Editing a minibinder against EngB

The target is the probable GTP-binding protein EngB, from bacteria.

Target sequence: MNFNNVTFERSFGISSQLPPSTLPEVAFAGRSNVGKSSMLNALFGRKSLAKVSQKPGKTSTINFFATEGARFVDLPGYGYARVAKSEKGRWAELIEGYFNQDRNFALVVSLVDIRHEAQQLDLNMINFLMEAGLPFAVVLTKADKLSRNQQNKQVSVLRRQLALPEDVPMLVTSSEKREGFDALRKLITQACEG

Starting binder sequence: SSREKFKEKIKEARELIKKMKKVKKEIEKVGEKNPELYNELRKELIKLAAKLFAALFKDFNEEEKQILKDLAEELKEYREILENQ

Co-folded model of the target and the binder:
Amino acid sequence: MNFNNVTFERSFGISSQLPPSTLPEVAFAGRSNVGKSSMLNALFGRKSLAKVSQKPGKTSTINFFATEGARFVDLPGYGYARVAKSEKGRWAELIEGYFNQDRNFALVVSLVDIRHEAQQLDLNMINFLMEAGLPFAVVLTKADKLSRNQQNKQVSVLRRQLALPEDVPMLVTSSEKREGFDALRKLITQACEG
Amino acid sequence: SSREKFKEKIKEARELIKKMKKVKKEIEKVGEKNPELYNELRKELIKLAAKLFAALFKDFNEEEKQILKDLAEELKEYREILENQ
């Protein structure tokens, strides 16, 4: 799979507007401040293909990117403290709407900030993925903010707090240093190609 | 009342968990013998799980958030029970 040829397709504000699933899909989920856009840009070898959400109150969207053989689904971030109630309801409807469709769910990448304890919404997302029987991996972001010893400690702590089975991948990444993405690209390629 | 509405949400969540358990048992019975039915049951399981997740995510006050935390723990216990069957 060629991650350098990924192009932006479209943003969708309503899940009923999503096109039919004609490719393996890799979805990305996480809290709004987890660094998802930066991680996507690092994954794709780009500077600004994925845009950073700048303010509370902006309309949540599902963003589609594609390359030959795969579609990447950027789900809206969750957990904004200052987001309007209607926007939180829209977020829930977008997520439910995406997963309720007949789609090729090849992998869900759940992003978690390595610096913090597991948050309830991250636990809720992980529990959803496990109960749904969806294939998933956990990607820890912002590793450059911690020393190597702190990173190793947090990997162990978060695996325990998220109650992850041993066979669920947990990868450490730094978008700032562009580290950890070779392993992530390999995981994604395997999930899409079988 | 707000409390009564939240009790209904918890009841609905528990009913969804029960439905998910039944669907998982049907998936085990079907296995690979009927690929079309297996795929339909998998879609139903994802649908039920997504509905449960969406119900747990909606904006709640601090009291409701604590109950959501307790419900998330119940989901972990439910999964363990299914794995031991």
């Amino acid at each position: 799979m060629n991650f350098n040829n990924v192009t932006f397709e479209r943003s969708f504000g309503i899940s009923s507007q999503l096109p039919p699933s004609t490719l393996p899909e890799v979805a990305f989920a996480g809290r709004s401040n987890v660094g998802k856009s930066s991680m996507l840009n690092a994954l794709f070898g780009r500077k600004s293909l994925a845009k950073v959400s700048q303010k509370p109150g902006k309309t949540s969207t599902i963003n589609f990117f594609a390359t030959e053989g795969a579609r990447f689904v950027d789900l809206p971030g969750y957990g904004y403290a200052r987001v309007a109630k209607s926007e939180k309801g829209r977020w829930a409807e977008l997520i439910e709407g995406y997963f309720n469709q007949d789609r090729n769910f090849a992998l869900v990448v759940s992003l978690v900030d390595i610096r913090h304890e597991a948050q309830q919404l991250d636990l809720n997302m992980i529990n959803f993925l496990m109960e749904a029987g969806l294939p998933f991996a956990v990607v820890l972001t912002k590793a450059d903010k911690l020393s190597r010893n702190q990173q190793n400690k947090q990997v162990s702590v978060l695996r325990r707090q998220l109650a992850l089975p041993e066979d669920v991948p947990m990868l450490v990444t730094s978008s700032e240093k562009r580290e950890g993405f070779d392993a992530l690209r390999k995981l994604i390629t395997q999930a899409c190609e079988g | 009342s707000s409390r009564e509405k939240f009790k209904e949400k918890i009841k609905e969540a528990r009913e969804l968990i029960k439905k998910m358990k039944k669907v998982k048992k049907e998936i085990e019975k079907v296995g690979e013998k009927n690929p079309e039915l297996y795929n339909e049951l998998r879609k139903e399981l994802i649908k039920l799980a997504a509905k449960l997740f969406a119900a747990l995510f909606k904006d709640f006050n601090e009291e409701e958030k604590q109950i959501l935390k307790d419900l998330a723990e119940e989901l972990k216990e439910y999964r363990e029970i299914l794995e031991n069957q």

Every structure and outcome here is a computed prediction, unconfirmed by experiment.

We begin with two edits to the binder, Asp59 to Tyr in a loop and Arg79 to Val in helix 3, and together they are expected to reduce affinity. Asp59 forms a salt bridge with the target's Lys88, while Arg79 hydrogen-bonds to target Asn127 and rests against Met130. The variant has no reliable predicted placement. Losing those polar interactions is a plausible cause, though we cannot separate the two edits. The starting sequence remains our working design.

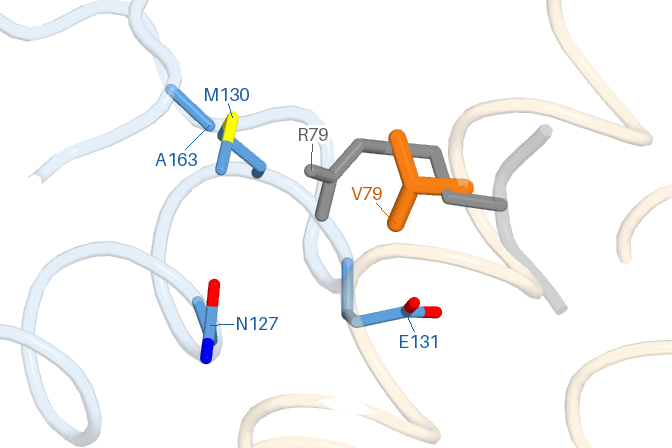
Arg79 to Val near target Asn127, Met130 and Glu131, with the old side chain in gray, the new one in orange and target residues in blue. Here and below, any dashes link polar atoms that lie close in one sampled model; some don't hold up in repeat predictions, and the text doesn't count them.

Next we change Lys58 to Tyr in the same loop, and predicted binding stays about the same. The lysine only grazes the target's Ala92, and the tyrosine finds no lasting partner. Elsewhere, binder Leu45 loses its contact with target Ala132. The ring appears to add nothing in this setting, and we keep the lysine.

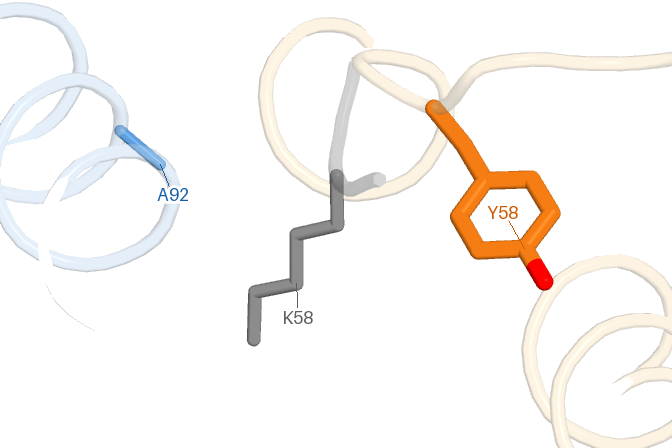
Lys58 to Tyr beside the target's Ala92.

Moving to helix 2, Ala50 to Lys is predicted to diminish binding sharply. The alanine's methyl group lies against the target's Glu96 and Phe128. You might imagine a lysine pairing with that glutamate, but the binder can no longer be placed with confidence. Probably the space is too tight for a long, charged side chain.

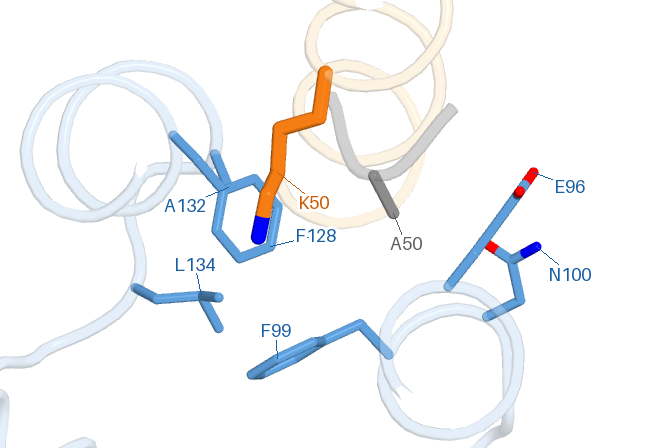
Ala50 to Lys, overlaid on the earlier design's pose, among target Glu96, Phe99, Asn100 and Phe128.

At the same position, Ala50 to Met is computed to be highly unfavorable. Methionine is uncharged and flexible, and often sits well against a ring like target Phe128, yet the binding mode again becomes uncertain. With both a charged and a nonpolar replacement faring badly, size is the likeliest common cause.

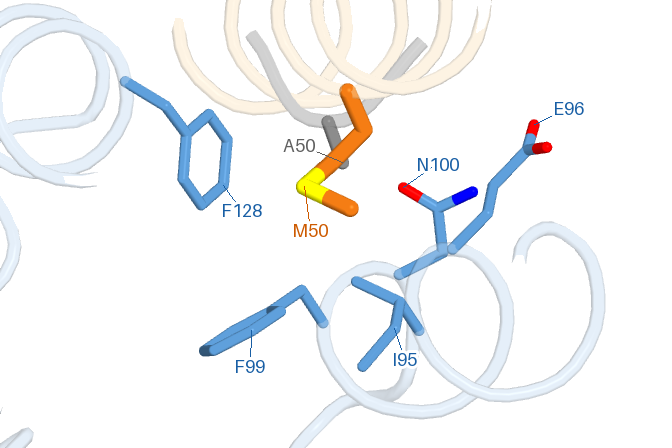
Ala50 to Met with the target's Ile95, Glu96, Phe99 and Phe128.

One turn along the helix, Ala54 to Arg is expected to reduce affinity greatly. This alanine also rests on target Glu96, and the arginine variant yields no dependable complex. An opposite charge nearby is apparently of little use where the helix lies too close to the target to admit a large residue.

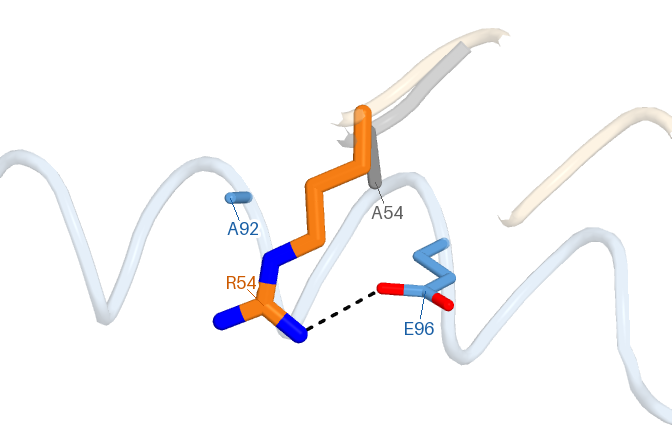
Ala54 to Arg next to target Ala92 and Glu96.

Now take Phe53 to Leu, also in helix 2, which is predicted to boost binding. The phenylalanine sits in a largely hydrophobic patch formed by the target's Trp91, Ile95, Asn124, Met125 and Phe128. Leucine keeps Asn124, Met125 and Phe128 but lets go of the others. Meanwhile, binder Leu56 comes against target Asn124, and binder Arg42 gains a hydrogen bond to the backbone of target Ala132. The smaller side chain may let the helix settle a little differently. This becomes the working design.

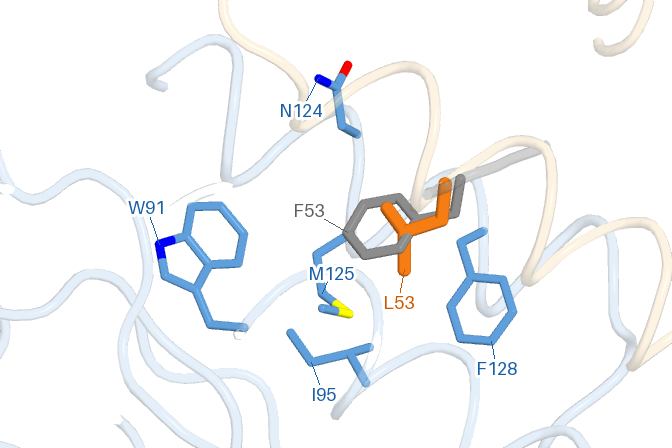
Phe53 to Leu among target Trp91, Ile95, Asn124, Met125 and Phe128.

The next step pairs Arg42 to Asp with Lys43 to Arg, early in helix 2, and is computed to be strongly unfavorable. Arg42 donates hydrogen bonds to the backbone of target Ala132 and Gly133, and Lys43 forms a salt bridge with target Asp102. After the edits, the binder's position is unresolved. Aspartate cannot donate those bonds, whereas arginine could in principle preserve the salt bridge, but neither edit is tested alone, so the loss belongs to the pair.

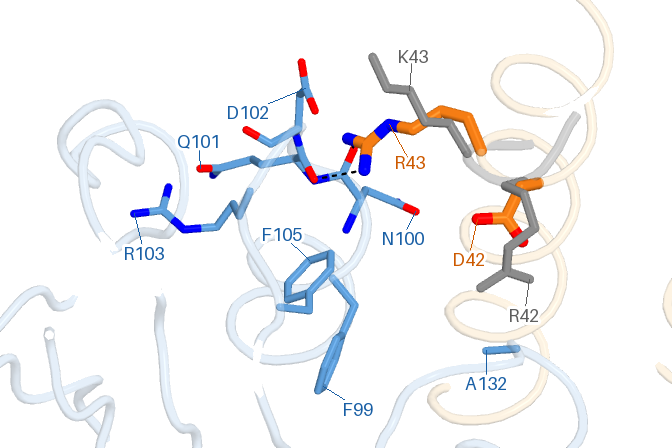
Arg42 to Asp and Lys43 to Arg, with target residues including Asp102, Phe105 and Ala132.

Combining Leu53 to Phe with Phe57 to Arg is predicted to diminish binding severely. Leu53 lies on target Asn124, Met125 and Phe128, while Phe57, at the end of helix 2, nestles against target Tyr78, Trp91 and Leu121. No trustworthy arrangement emerges for the variant. Restoring Phe53 simply undoes the earlier gain, so the larger drop suggests an added cost from putting a charge among the hydrophobic neighbors of binder position 57.

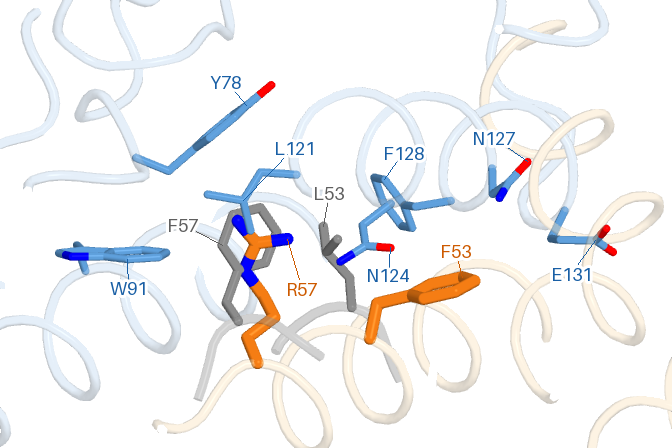
Leu53 to Phe and Phe57 to Arg, overlaid on the earlier design's pose, near target Tyr78, Trp91, Leu121 and Phe128.

With Leu53 to Trp, we have an edit expected to reduce affinity by a wide margin. The leucine's packing against target Asn124, Met125 and Phe128 gives way to an uncertain placement of the binder. Since this patch accepts both leucine and phenylalanine, the bulkier indole ring probably exceeds the available room.

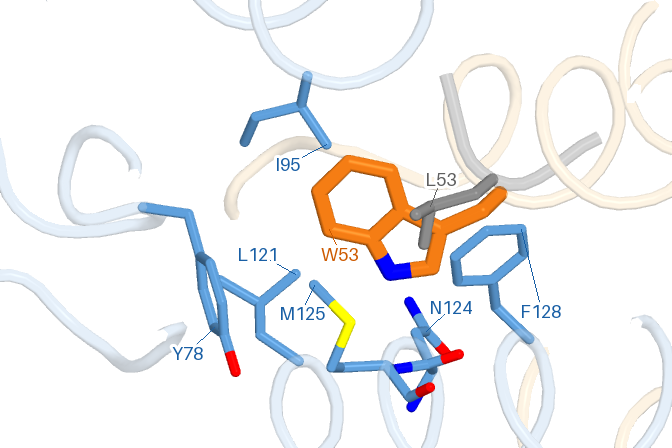
Leu53 to Trp with target Ile95, Asn124, Met125 and Phe128.

Changing Lys47 to Asn in helix 2 is computed to be very unfavorable. The lysine lies along the target's Asn100, and with asparagine there the complex is no longer well defined. A shorter reach and asparagine's weaker preference for helices may both matter; the old contact alone does not explain so large an effect.

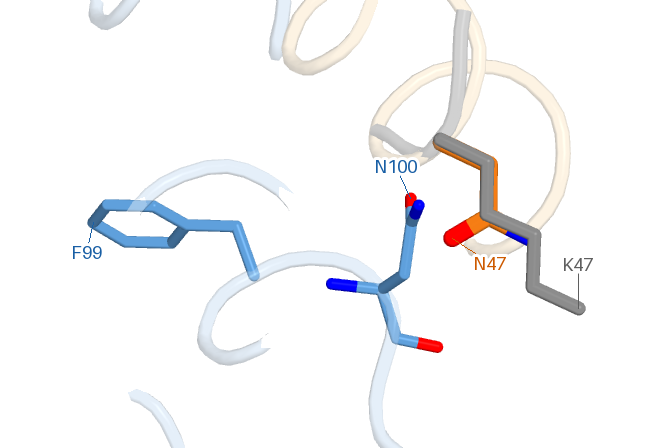
Lys47 to Asn beside target Phe99 and Asn100.

We then make Leu48 to Ala together with Leu53 to Phe, and the pair is expected to enhance affinity greatly. Position 48, in helix 2, has no stable contact with the target before or after. Phe53 recovers target Trp91 and Ile95. Elsewhere, binder Lys9 and Lys51 gain salt bridges to target Glu96, and binder Ala49 meets target Glu131. In exchange, binder Lys24 loses its salt bridge to that Glu131, and binder Arg42 loses its hydrogen bonds to the target backbone.

Notice that this sequence differs from the start only by Ala48, which isolates that edit as the source of the gain over the starting design. Its effect is presumably indirect, perhaps through a change in how the binder's helices pack together. We carry Ala48 and Phe53 forward in the working design.

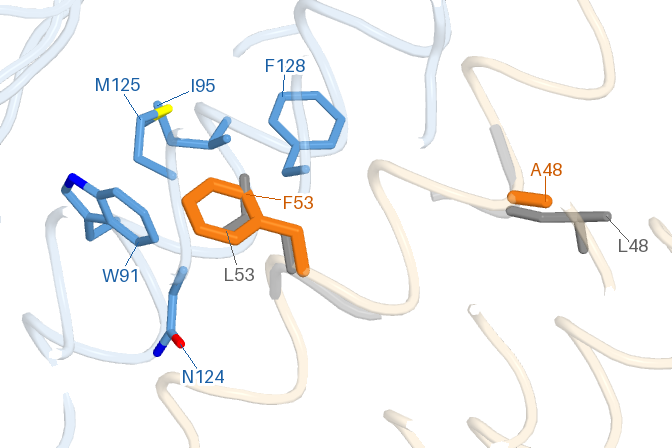
Leu48 to Ala and Leu53 to Phe, with target Trp91, Ile95, Asn124, Met125 and Phe128.

Next door, Ala49 to Tyr is predicted to diminish binding. The tyrosine touches the same target residues as the alanine: Phe128, Glu131 and Ala132. Binder Arg79 gains a salt bridge to that glutamate, but binder Leu45 comes away from target Ala132. The ring seems to disturb nearby packing without finding new partners of its own, so the alanine stays.

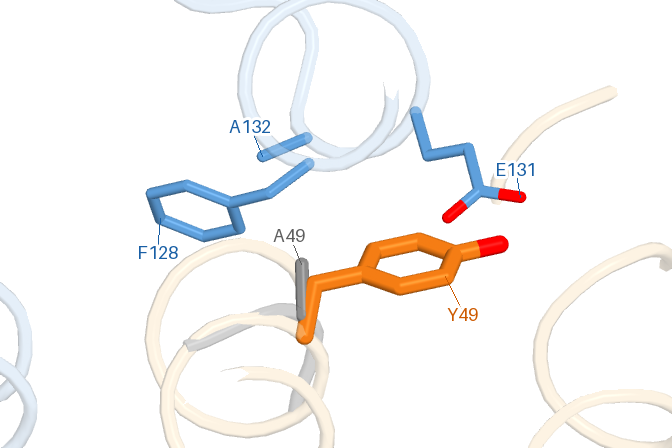
Ala49 to Tyr against target Phe128, Glu131 and Ala132.

Over in helix 3, Arg79 to Gln is computed to be strongly unfavorable. In the working design, the arginine lies across the target's Glu131 and Gly133, where a helix runs into a loop. Glutamine only brushes those residues and the neighboring Met130. Arginine's length probably matters, and its positive charge may suit both the glutamate and the exposed carbonyls at the helix end.

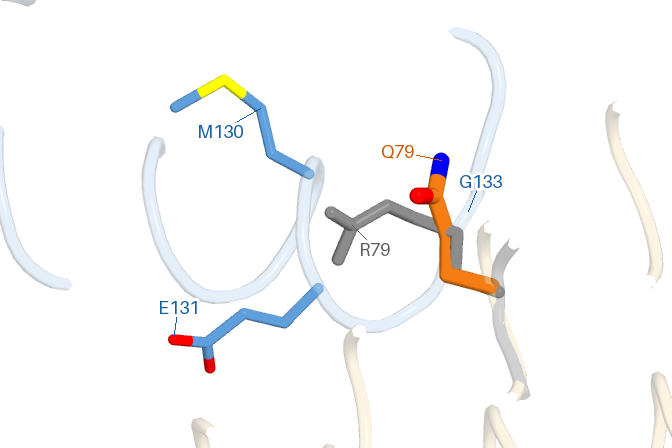
Arg79 to Gln near target Met130, Glu131 and Gly133.

Back in helix 2, Ile46 to Tyr is predicted to diminish binding drastically. The isoleucine fits against a hydrophobic cluster made by the target's Phe99, Phe105 and Leu134. With tyrosine in its place, we cannot tell where the binder sits. The longer, rigid ring probably overfills the site, and its hydroxyl may be hard to satisfy among nonpolar side chains.

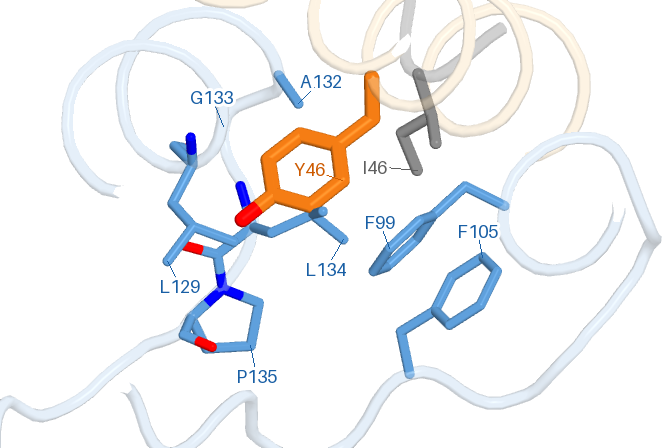
Ile46 to Tyr, overlaid on the earlier design's pose, among target Phe99, Phe105 and Leu134.

Further along that helix, Lys51 to Asn is expected to reduce affinity substantially. Asparagine still touches target Glu96 but gives up the lysine's salt bridge with it. It gains a hydrogen bond to target Asn100, and binder Ile46 picks up target Ala132. These additions apparently do not make up for the lost charge pair, and asparagine may also weaken the helix.

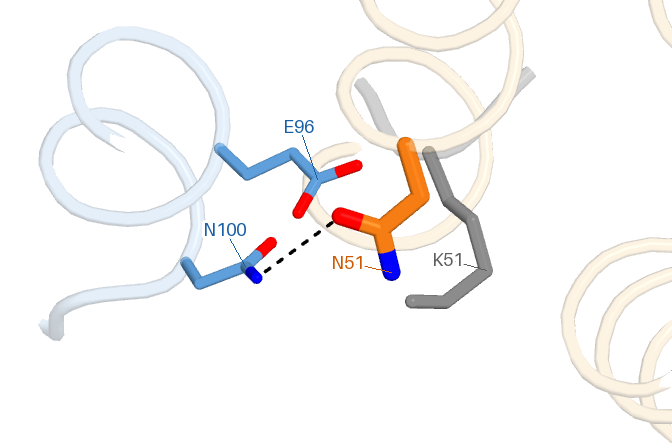
Lys51 to Asn beside target Glu96 and Asn100.

The next step returns to Lys58 to Tyr in the loop, and this time the edit is predicted to boost binding. The lysine only skims the target's Gly89 and Ala92, whereas the tyrosine settles against Gly89. Glycine has no side chain, so it leaves an open spot on the target helix where a flat ring can lie. The same edit made no difference in the starting design, which suggests that Ala48 shifts the binder enough for the ring to reach this surface. Tyr58 joins the working design.

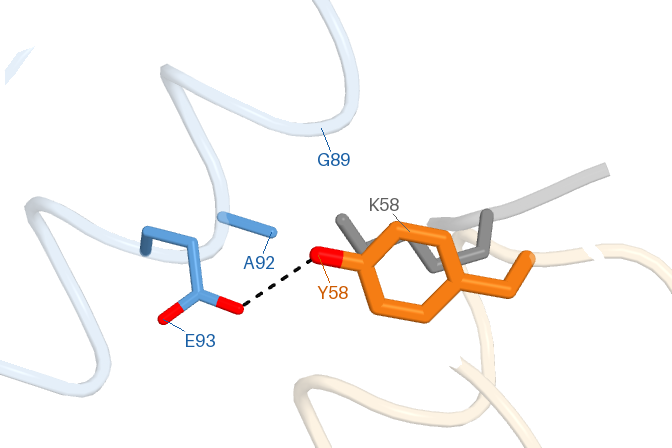
Lys58 to Tyr with target Gly89, Ala92 and Glu93.

In helix 2 again, Leu45 to Arg is computed to be highly unfavorable. The leucine rests on target Ala132. Arginine keeps that contact and adds hydrogen bonds to the backbone of target Met130 and Glu131, while binder Ile46 also reaches Ala132. However, binder Arg79 loses its contact with target Glu131. The two arginines may compete for the same helix end and repel each other, at a cost that outweighs the new bonds.

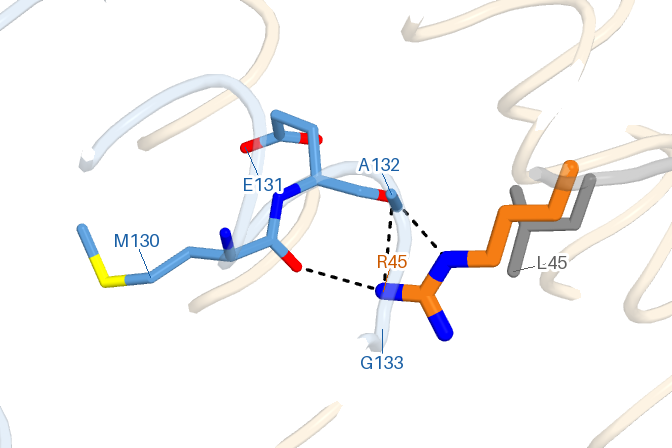
Leu45 to Arg near target Met130, Glu131, Ala132 and Gly133.

One residue earlier, Glu44 to Leu leaves expected affinity essentially unchanged. Neither side chain makes a persistent contact with the target, so trading a charge for a hydrophobic group seems to offer the interface nothing here. We keep the glutamate.

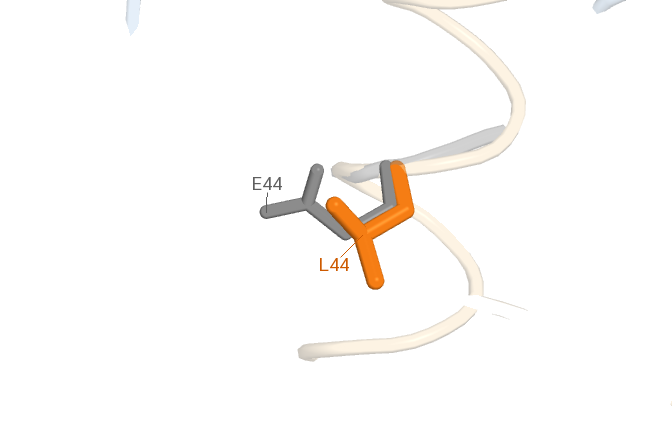
Glu44 to Leu, with no target residue close enough to be drawn.

The best design overall therefore carries two edits relative to the start, Leu48 to Ala and Lys58 to Tyr. It is predicted to bind far better than the starting binder, and its interface is modelled with confidence.

Final binder sequence: SSREKFKEKIKEARELIKKMKKVKKEIEKVGEKNPELYNELRKELIKAAAKLFAALFYDFNEEEKQILKDLAEELKEYREILENQ

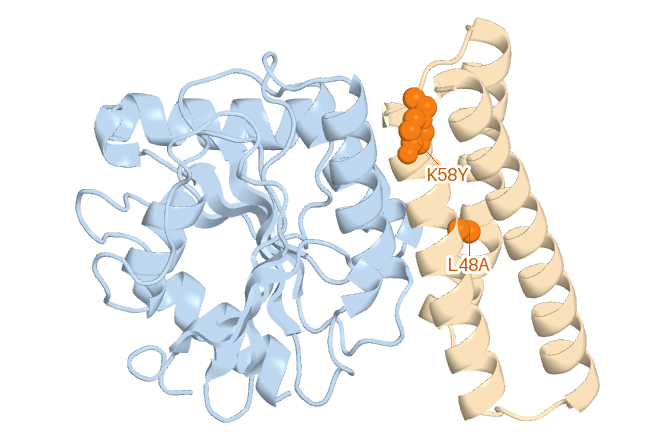
The whole final complex, with the target in pale blue, the binder in pale orange and the side chains that differ from the start as orange spheres.

So what does this target want from a binder? The predictions favor one closely fitted helix, our helix 2, with hydrophobic side chains of the right size. Binder Ile46 meets target Phe99, Phe105 and Leu134; binder Phe53, where leucine also serves, covers target Met125 and Phe128; and binder Phe57 lies against target Trp91. Between these anchors, binder positions 49, 50 and 54 do best as alanine, probably because the helix passes so near the target. Alanine is also favored at binder position 48, despite having no direct contact.

Around that core, the predictions favor long, positive side chains at particular places: binder Lys9 and Lys51 for target Glu96, binder Lys43 for target Asp102, binder Lys47 along target Asn100, and binder Arg79 at target Glu131. With Ala48 present, they also favor a tyrosine at binder position 58 over target Gly89. On the binder, they argue against enlarging the interface alanines, putting tyrosine at 46 or tryptophan at 53, introducing arginine at 45 and probably 57, and shortening the basic side chains at 47, 51 and 79.